# Fitting a nanobody to a helix and strand of MutS

How can one binder satisfy both oily side chains, which favor burial, and charged or polar groups, which need partners once water is pushed aside? This site on the DNA mismatch repair protein MutS from an Erysipelotrichaceae bacterium presents both, across a helix and a neighboring strand and loop. All structures and binding changes here are computed rather than measured, and reflect how a prediction model rates each variant's interface.

Target sequence: MIETIDLHQLTRKEAEFVLNFRINAMPSSVREIVVIHGYHNGIKLRGYVRNVYAHPRVIQKIASTNPGETIFQLKK

Starting nanobody: QVQLVESGGGLVQSGDSLRLSCTASGRTLNWINMGWYRQAPGKRRELVADILKIGGATYADSVKGRFTISRDNTKDTVYLQMNSLKPEDTAVYYCNALSSDEFAAYWGKGTQVTVSS

The predicted pose of the binder on its target:
């Protein structure tokens, strides 16, 4: 299963909170998240999502062909 | 004190529509998103839809094309228009909202939606 989390225009602290809240509630059947953070107006948020944010269930991060998105791959 | 108050649930037949609403009342907080979860008997609570203050909405795959979330920021109210209801949509629907003032999640008490065949 794939879920989507939209973070654009959030601060880093807000994004951290939303990501933790959503991922902690996701059932083991969710294996992939499309994280929308933006690009031109969200460059700092993209950097945070791709390079700083960590969650025990996120095992890999993949740059999407859409530069405003990042893919998280989840373990069970 | 902050309360999320849902309304609009009920018993309907397959193919019918319902509109849920949820209003945050009490102390005014900055609601970064608002949304709806549901829990069917024997299942875990799952996200149905959520919407950012700026209007970005996301949906569970099972409801895409049938449900629409919308938000009235002036009333701190979120709506879920549920069309083409199926028995599989039977659940307690919970309003959820995330505040950046305290970085806390708030939940409504839930409203029952029952869809008979």
């Amino acid at each position: 299963m794939i879920e989507t989390i939209d973070l654009h225009q959030l601060t880093r602290k807000e994004a951290e909170f939303v990501l933790n809240f959503r991922i902690n509630a996701m059932p083991s059947s969710v294996r992939e998240i499309v994280v929308i953070h933006g690009y031109h107006n969200g460059i700092k948020l993209r950097g945070y999502v791709r390079n700083v944010y960590a969650h025990p269930r996120v095992i890999q991060k993949i740059a999407s062909t859409n530069p405003g998105e990042t893919i998280f791959q989840l373990k069970k | 004190q902050v309360q999320l108050v849902e309304s609009g649930g009920g018993l309907v037949q397959s193919g019918d529509s319902l509109r849920l609403s949820c209003t945050a009342s009490g102390r005014t907080l900055n609601w970064i998103n608002m949304g709806w979860y549901r829990q069917a008997p024997g299942k875990r609570r799952e996200l149905v839809a959520d919407i950012l203050k700026i209007g970005g909405a996301t949906y569970a795959d099972s409801v895409k094309g049938r449900f629409t979330i919308s938000r009235d920021n002036t009333k701190d109210t979120v709506y879920l228009q549920m069309n083409s209801l199926k028995p599989e949509d039977t659940a307690v629907y919970y309003c959820n909202a995330l505040s950046s003032d305290e970085f806390a999640a708030y939940w409504g008490k839930g409203t029952q939606v029952t869809v008979s065949s």

Numbering is sequential along each chain and follows no antibody scheme. Each step makes replacements in the template, the best design so far.

## Step 1: G56S and F103Y

The binder's G56, in CDR2, grazes target D6, while its F103, in CDR3, rests on target K13, E14 and F17. Do G56S and F103Y tend to improve or spoil binding?

They improve predicted binding, and both enter the template. S56 hydrogen-bonds to D6, and Y103 keeps the old ring's contacts. Binder L52 gains target L7, though binder D50 loses its salt bridge to target R22. The new hydrogen bond may explain the gain, but neither replacement is tested alone.

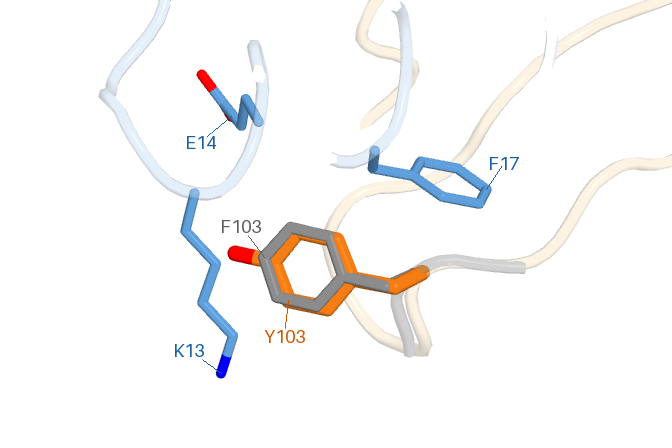
F103Y beside target K13, E14 and F17, with the old side chain gray, the new one orange and target residues blue. Each close-up shows one of several predicted models, with close polar atoms joined by dashes; the text goes by what most predictions agree on, which may be fewer bonds.

## Step 2: L98V and Y103V

In CDR3, L98 lies against target F17, V18 and F21, and Y103 against K13, E14 and F17. Does putting valine at both positions weaken or strengthen binding?

It greatly weakens predicted binding, and the model finds no reliable placement. Valine is probably too short to cover the helix.

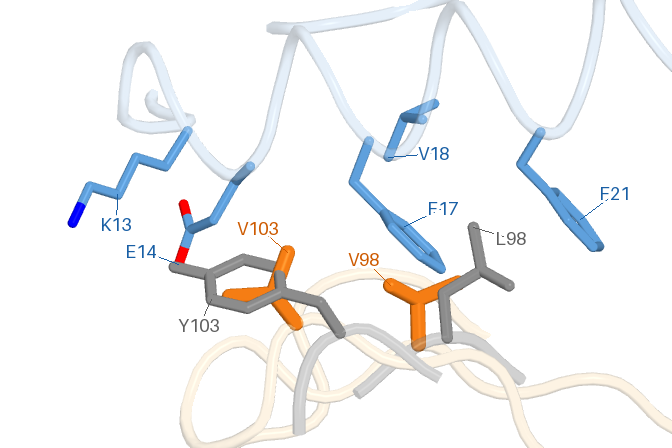
L98V and Y103V with target K13, E14, F17, V18 and F21.

## Step 3: N33Y and N96V

The binder's N33, in CDR1, has no steady contact, and its N96, in CDR3, touches target F21. True or false: N33Y with N96V would boost affinity?

True, predicted affinity goes up, and both are kept. Y33 reaches target V18, F21 and R22, while V96 stays on F21. Binder Y37 also meets F21 and the D50 salt bridge returns, although binder I32 and T58 shed contacts. A more hydrophobic enclosure for F21 is the likely benefit.

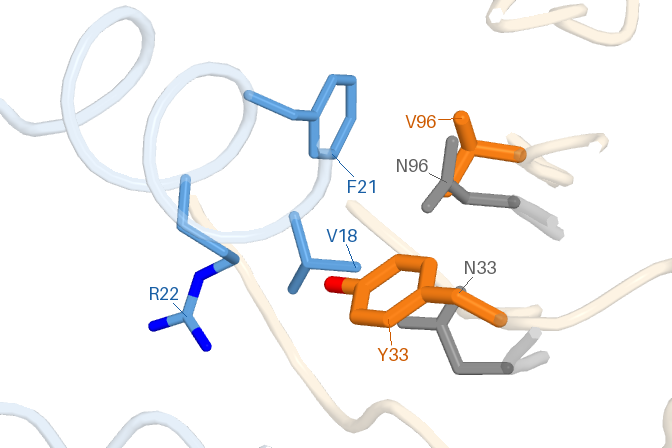
N33Y and N96V with target V18, F21 and R22.

## Step 4: S56D and T58W

In CDR2, S56 hydrogen-bonds to target D6, and T58 skims target T4, D6 and R22. Are S56D and T58W likely to reinforce the interaction?

No, they are predicted to undermine it severely. D56 forms a salt bridge with R22 but sits near the like-charged D6, and W58 reaches target E3 and M26. Binder Y33 loses target V18, and binder L52 loses D6 and L7. Repulsion and disturbed packing may outweigh the added contacts.

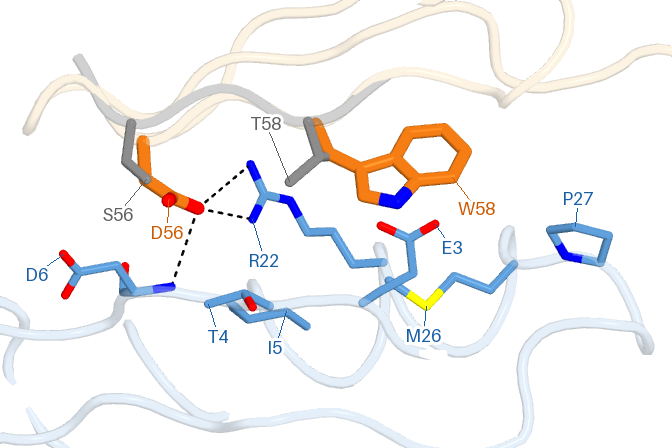
S56D and T58W near target E3, D6, R22 and M26, with the old binder laid onto the new pose.

## Step 5: Y33L and Y103F

Binder Y33 covers target V18, F21 and R22, and binder Y103 covers K13, E14 and F17. Do Y33L and Y103F strengthen or weaken the complex?

They weaken the modelled complex. F103 keeps the same partners, whereas L33 makes no steady contact. That points to position 33, without isolating it.

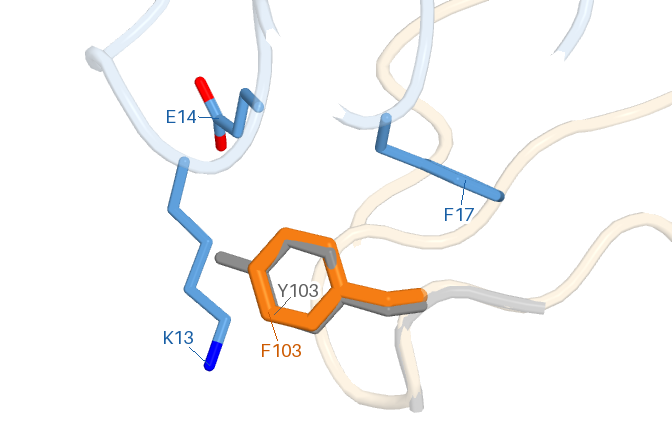
Y103F with target K13, E14 and F17.

## Step 6: I32H, L52H, T58K and L98M

The binder's I32, in CDR1, touches target E14, and its L52, in CDR2, lies along D6, L7 and H8. Its T58 skims the strand, and its L98 sits on the helix. How do I32H, L52H, T58K and L98M affect the thermodynamic favorability of binding?

Predicted favorability drops steeply, and no dependable pose emerges. Polar histidines may suit these packing positions poorly, but blame cannot be assigned.

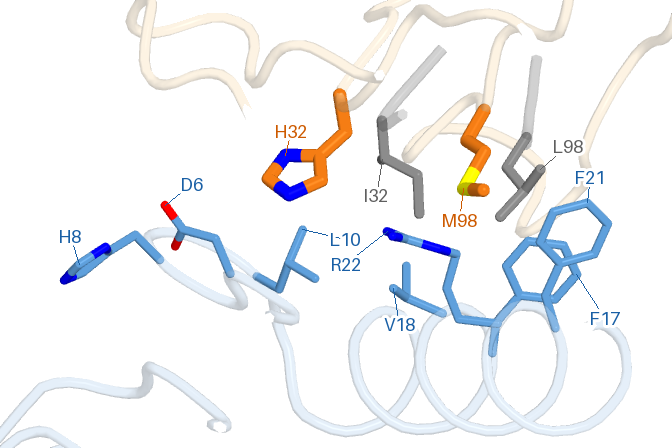
L98M and I32H with target residues including L10, F17, V18 and F21.

## Step 7: Y33L, I54S, S56G and Y103F

Binder Y33 and Y103 rest on the helix. In CDR2, I54 touches target H8 and Q9, and S56 bonds to D6. Do Y33L, I54S, S56G and Y103F tend to improve or spoil binding?

They spoil predicted binding badly. F103 holds its contacts, but L33 retains only target V18, and S54 and G56 hardly reach their partners. The loss exceeds that in step 5, suggesting that the CDR2 pair contributes.

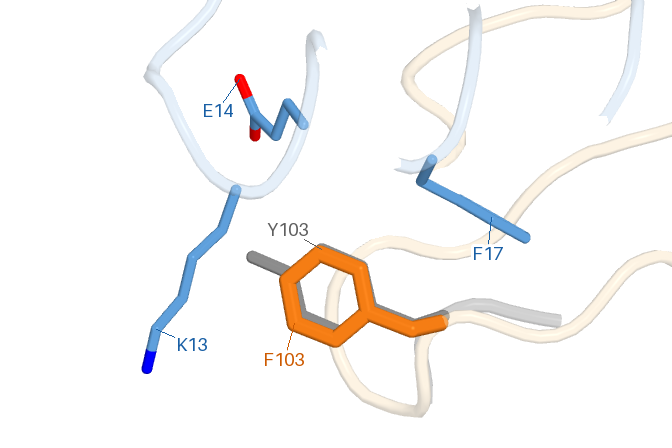
Y103F against target K13, E14 and F17.

## Step 8: I32R and S99Q

Binder I32 contacts target E14, and S99, in CDR3, brushes target F17. Do I32R and S99Q weaken or strengthen binding?

They sharply weaken predicted binding. Arginine near E14 looks attractive, but the model gives no trustworthy arrangement, so contacts cannot explain the result.

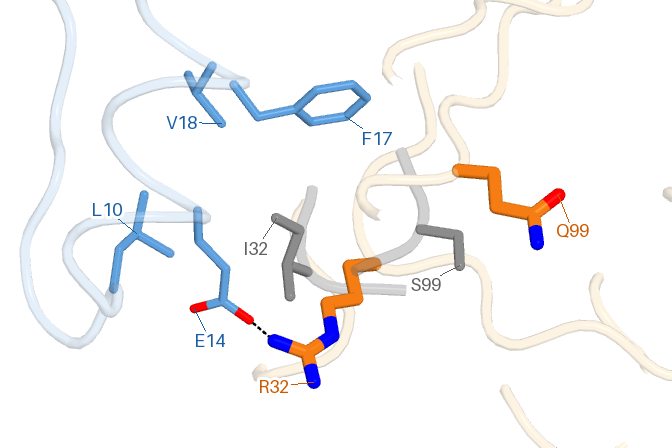
I32R and S99Q with target L10, E14, F17 and V18.

## Step 9: L52G and L98S

Binder L52 meets target D6, L7 and H8, and binder L98 meets F17, V18 and F21. True or false: L52G with L98S would boost affinity?

False, predicted affinity falls a long way, and the binder has no settled position. Removing both leucines probably sacrifices too much nonpolar packing.

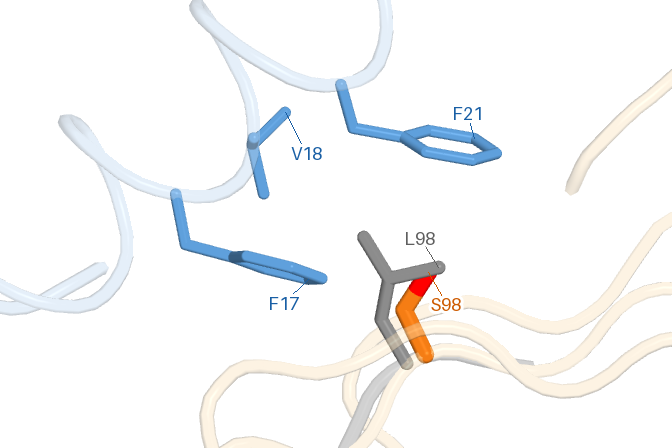
L98S with target F17, V18 and F21.

## Step 10: L52F and Y103N

Binder L52 lies where the target's strand becomes loop, and binder Y103 spans K13, E14 and F17. Are L52F and Y103N likely to reinforce the interaction?

No, the modelled interaction is heavily undermined. F52 keeps target D6 but trades L7 and H8 for L10 and V18, while binder Y33 loses V18. N103 touches only F17. The new ring may crowd Y33, and the small amide seems to leave the helix partly uncovered.

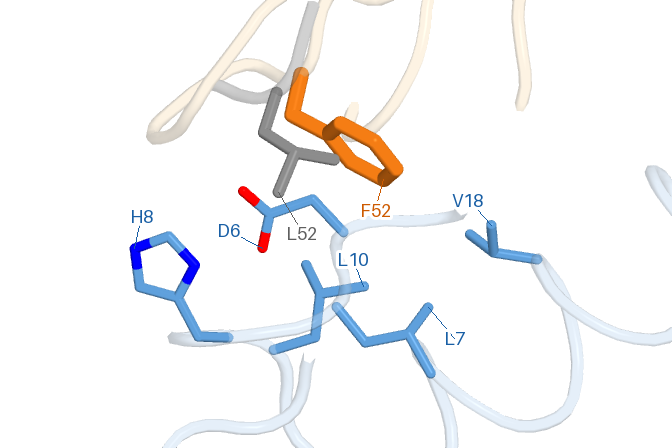
L52F with target D6, L7, H8, L10 and V18.

## Step 11: S99D and Y103K

Binder S99 just reaches target F17, which binder Y103 covers along with K13 and E14. Do S99D and Y103K strengthen or weaken the complex?

They are predicted to weaken it. D99 remains marginal, K103 only grazes target E16 and F17, and binder S100 loses its hydrogen bond to E14. A flexible, charged chain seems a poor substitute for a flat ring.

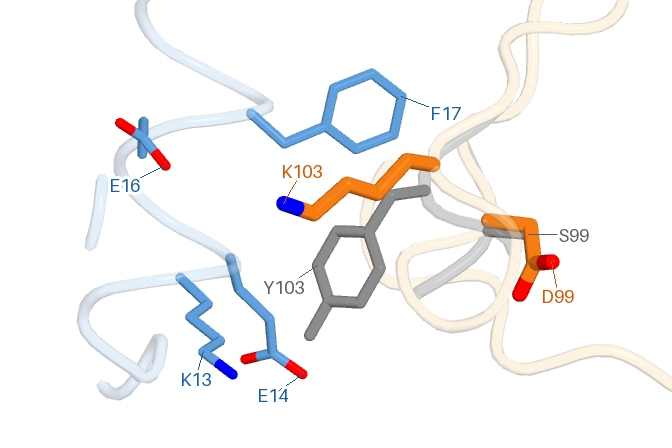
Y103K and S99D with target K13, E14, E16 and F17.

## Step 12: Y33A, L52V, T58I and Y103R

The binder's Y33 and Y103 press against the helix, its L52 touches strand and loop, and its T58 makes glancing contact. How do Y33A, L52V, T58I and Y103R affect the favorability of binding?

Computed favorability goes far down, leaving the placement uncertain. Losing both aromatic rings is a plausible cause, though the CDR2 replacements may contribute.

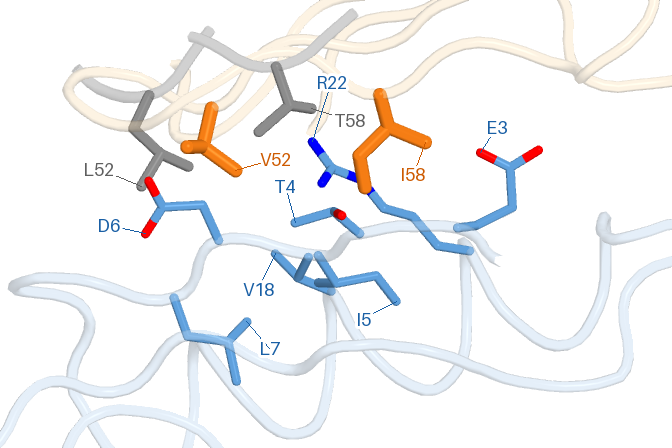
L52V and T58I with target residues including T4, D6, L7 and R22.

## Step 13: Y33R, I54V, L98F and S100N

Binder Y33 and L98 share target V18 and F21. Binder I54 touches H8 and Q9, and S100, in CDR3, hydrogen-bonds to target E14. Do Y33R, I54V, L98F and S100N tend to improve or spoil binding?

They greatly spoil predicted binding, and no convincing complex results. R33 might repel target R22, and F98 might crowd the helix.

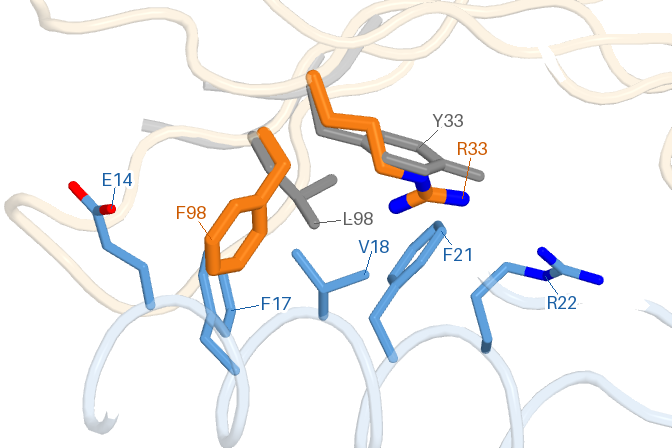
L98F and Y33R near target F17, V18, F21 and R22, with the variant laid onto the earlier design's pose.

## Step 14: L52D and L98Y

Binder L52 contacts target D6, L7 and H8, while binder L98 nestles among F17, V18 and F21. Do L52D and L98Y weaken or strengthen binding?

They weaken it greatly in the prediction, which yields no reliable geometry. Aspartate could repel D6, and tyrosine may not fit the leucine's space.

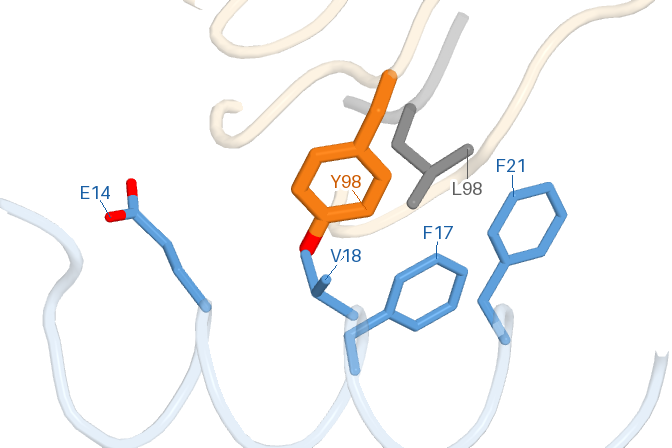
L98Y with target E14, F17, V18 and F21.

## Step 15: L98R and S99R

Binder L98 occupies the helix's hydrophobic face, and its neighbor S99 lightly touches target F17. True or false: arginine at both positions would boost affinity?

False, expected affinity plunges, and the model cannot place the binder with confidence. Burying positive charge on a nonpolar patch near target R22 is probably costly.

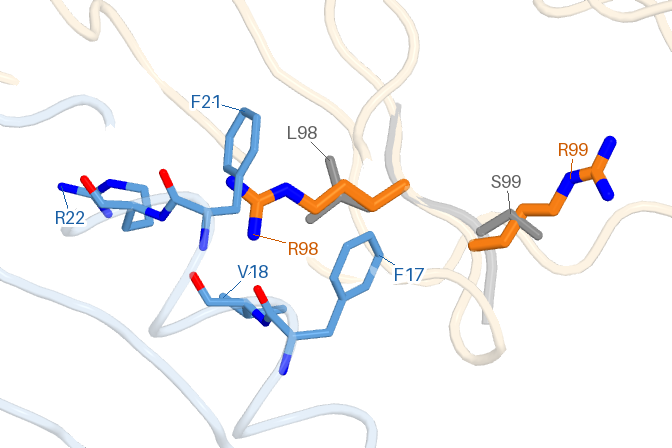
L98R and S99R near target F17, V18, F21 and R22, with the variant laid onto the earlier design's pose.

## Step 16: I54V, S56T, S100N and Y103E

Binder S56 and S100 hydrogen-bond to target D6 and E14 respectively, while binder I54 rests on the loop and Y103 on the helix. Are I54V, S56T, S100N and Y103E likely to reinforce the interaction?

No, the predicted interaction is much poorer. Both hydrogen bonds disappear, V54 loses target H8, and E103 scarcely reaches F17. Lost bonds and lost ring packing probably add up.

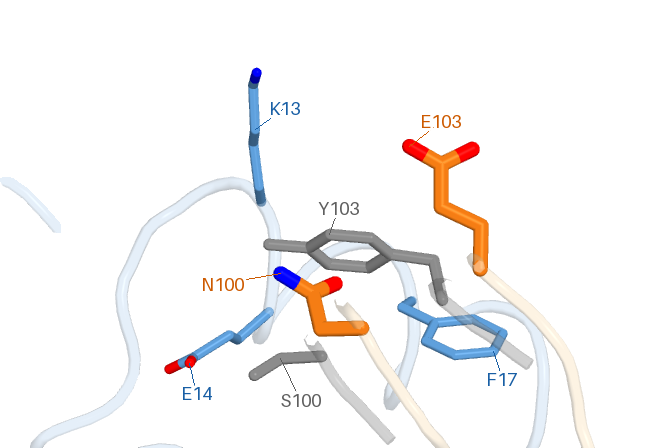
Y103E and S100N with target K13, E14 and F17.

## Step 17: I54N, A57T, T58S and Y103W

In CDR2, I54 touches target H8 and Q9, A57 has no steady partner, and T58 skims the strand. Binder Y103 covers K13, E14 and F17. Do I54N, A57T, T58S and Y103W strengthen or weaken the complex?

They strengthen the predicted complex, and all enter the template. N54 hydrogen-bonds to the target backbone at D6 and H8, and to the H8 side chain. S58 bonds to the backbone of target T4, and binder S56 switches to that of D6. W103 keeps the helix contacts, while T57 makes no steady contact. Binder K53 gains a salt bridge to E14, although binder L52 loses D6 and L7. The hydrogen-bond network is a likely source of the gain, but no replacement is isolated.

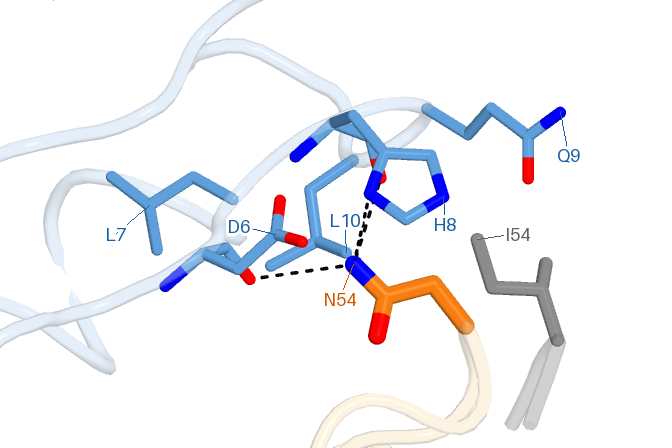
I54N with target D6, L7, H8, Q9 and L10.

## The resulting design

The step 17 template is the best overall, with predicted binding far better than at the start. It carries N33Y, I54N, G56S, A57T, T58S, N96V and F103W.

Final nanobody: QVQLVESGGGLVQSGDSLRLSCTASGRTLNWIYMGWYRQAPGKRRELVADILKNGSTSYADSVKGRFTISRDNTKDTVYLQMNSLKPEDTAVYYCVALSSDEWAAYWGKGTQVTVSS

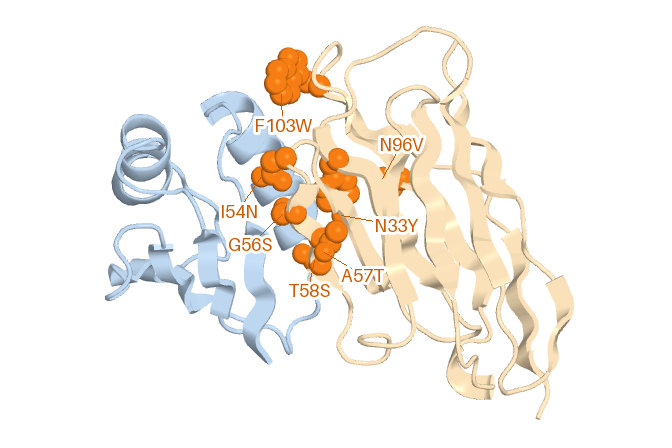
The final complex, with the target pale blue, the binder pale orange and side chains that differ from the start as orange spheres.

## What this target wants

On the helix, the predictions favor hydrophobic cover. Binder Y33, Y37, V96, L98, A105 and W107 surround target F21, and an aromatic ring at binder position 103 spans target K13, E14 and F17. Binder D50 and K53 add salt bridges to target R22 and E14.

Along the strand and loop, they favor short, neutral hydrogen-bonding side chains, with binder N54, S56 and S58 engaging the target backbone.

They disfavor small or charged residues at binder positions 33 and 103, and acidic residues beside target D6. Every variant that replaces binder I32, L52 or L98 fares far worse, and none lacking L98 has a dependable pose. Those replacements always come with others, so individual blame is uncertain, but the predictions favor keeping all three.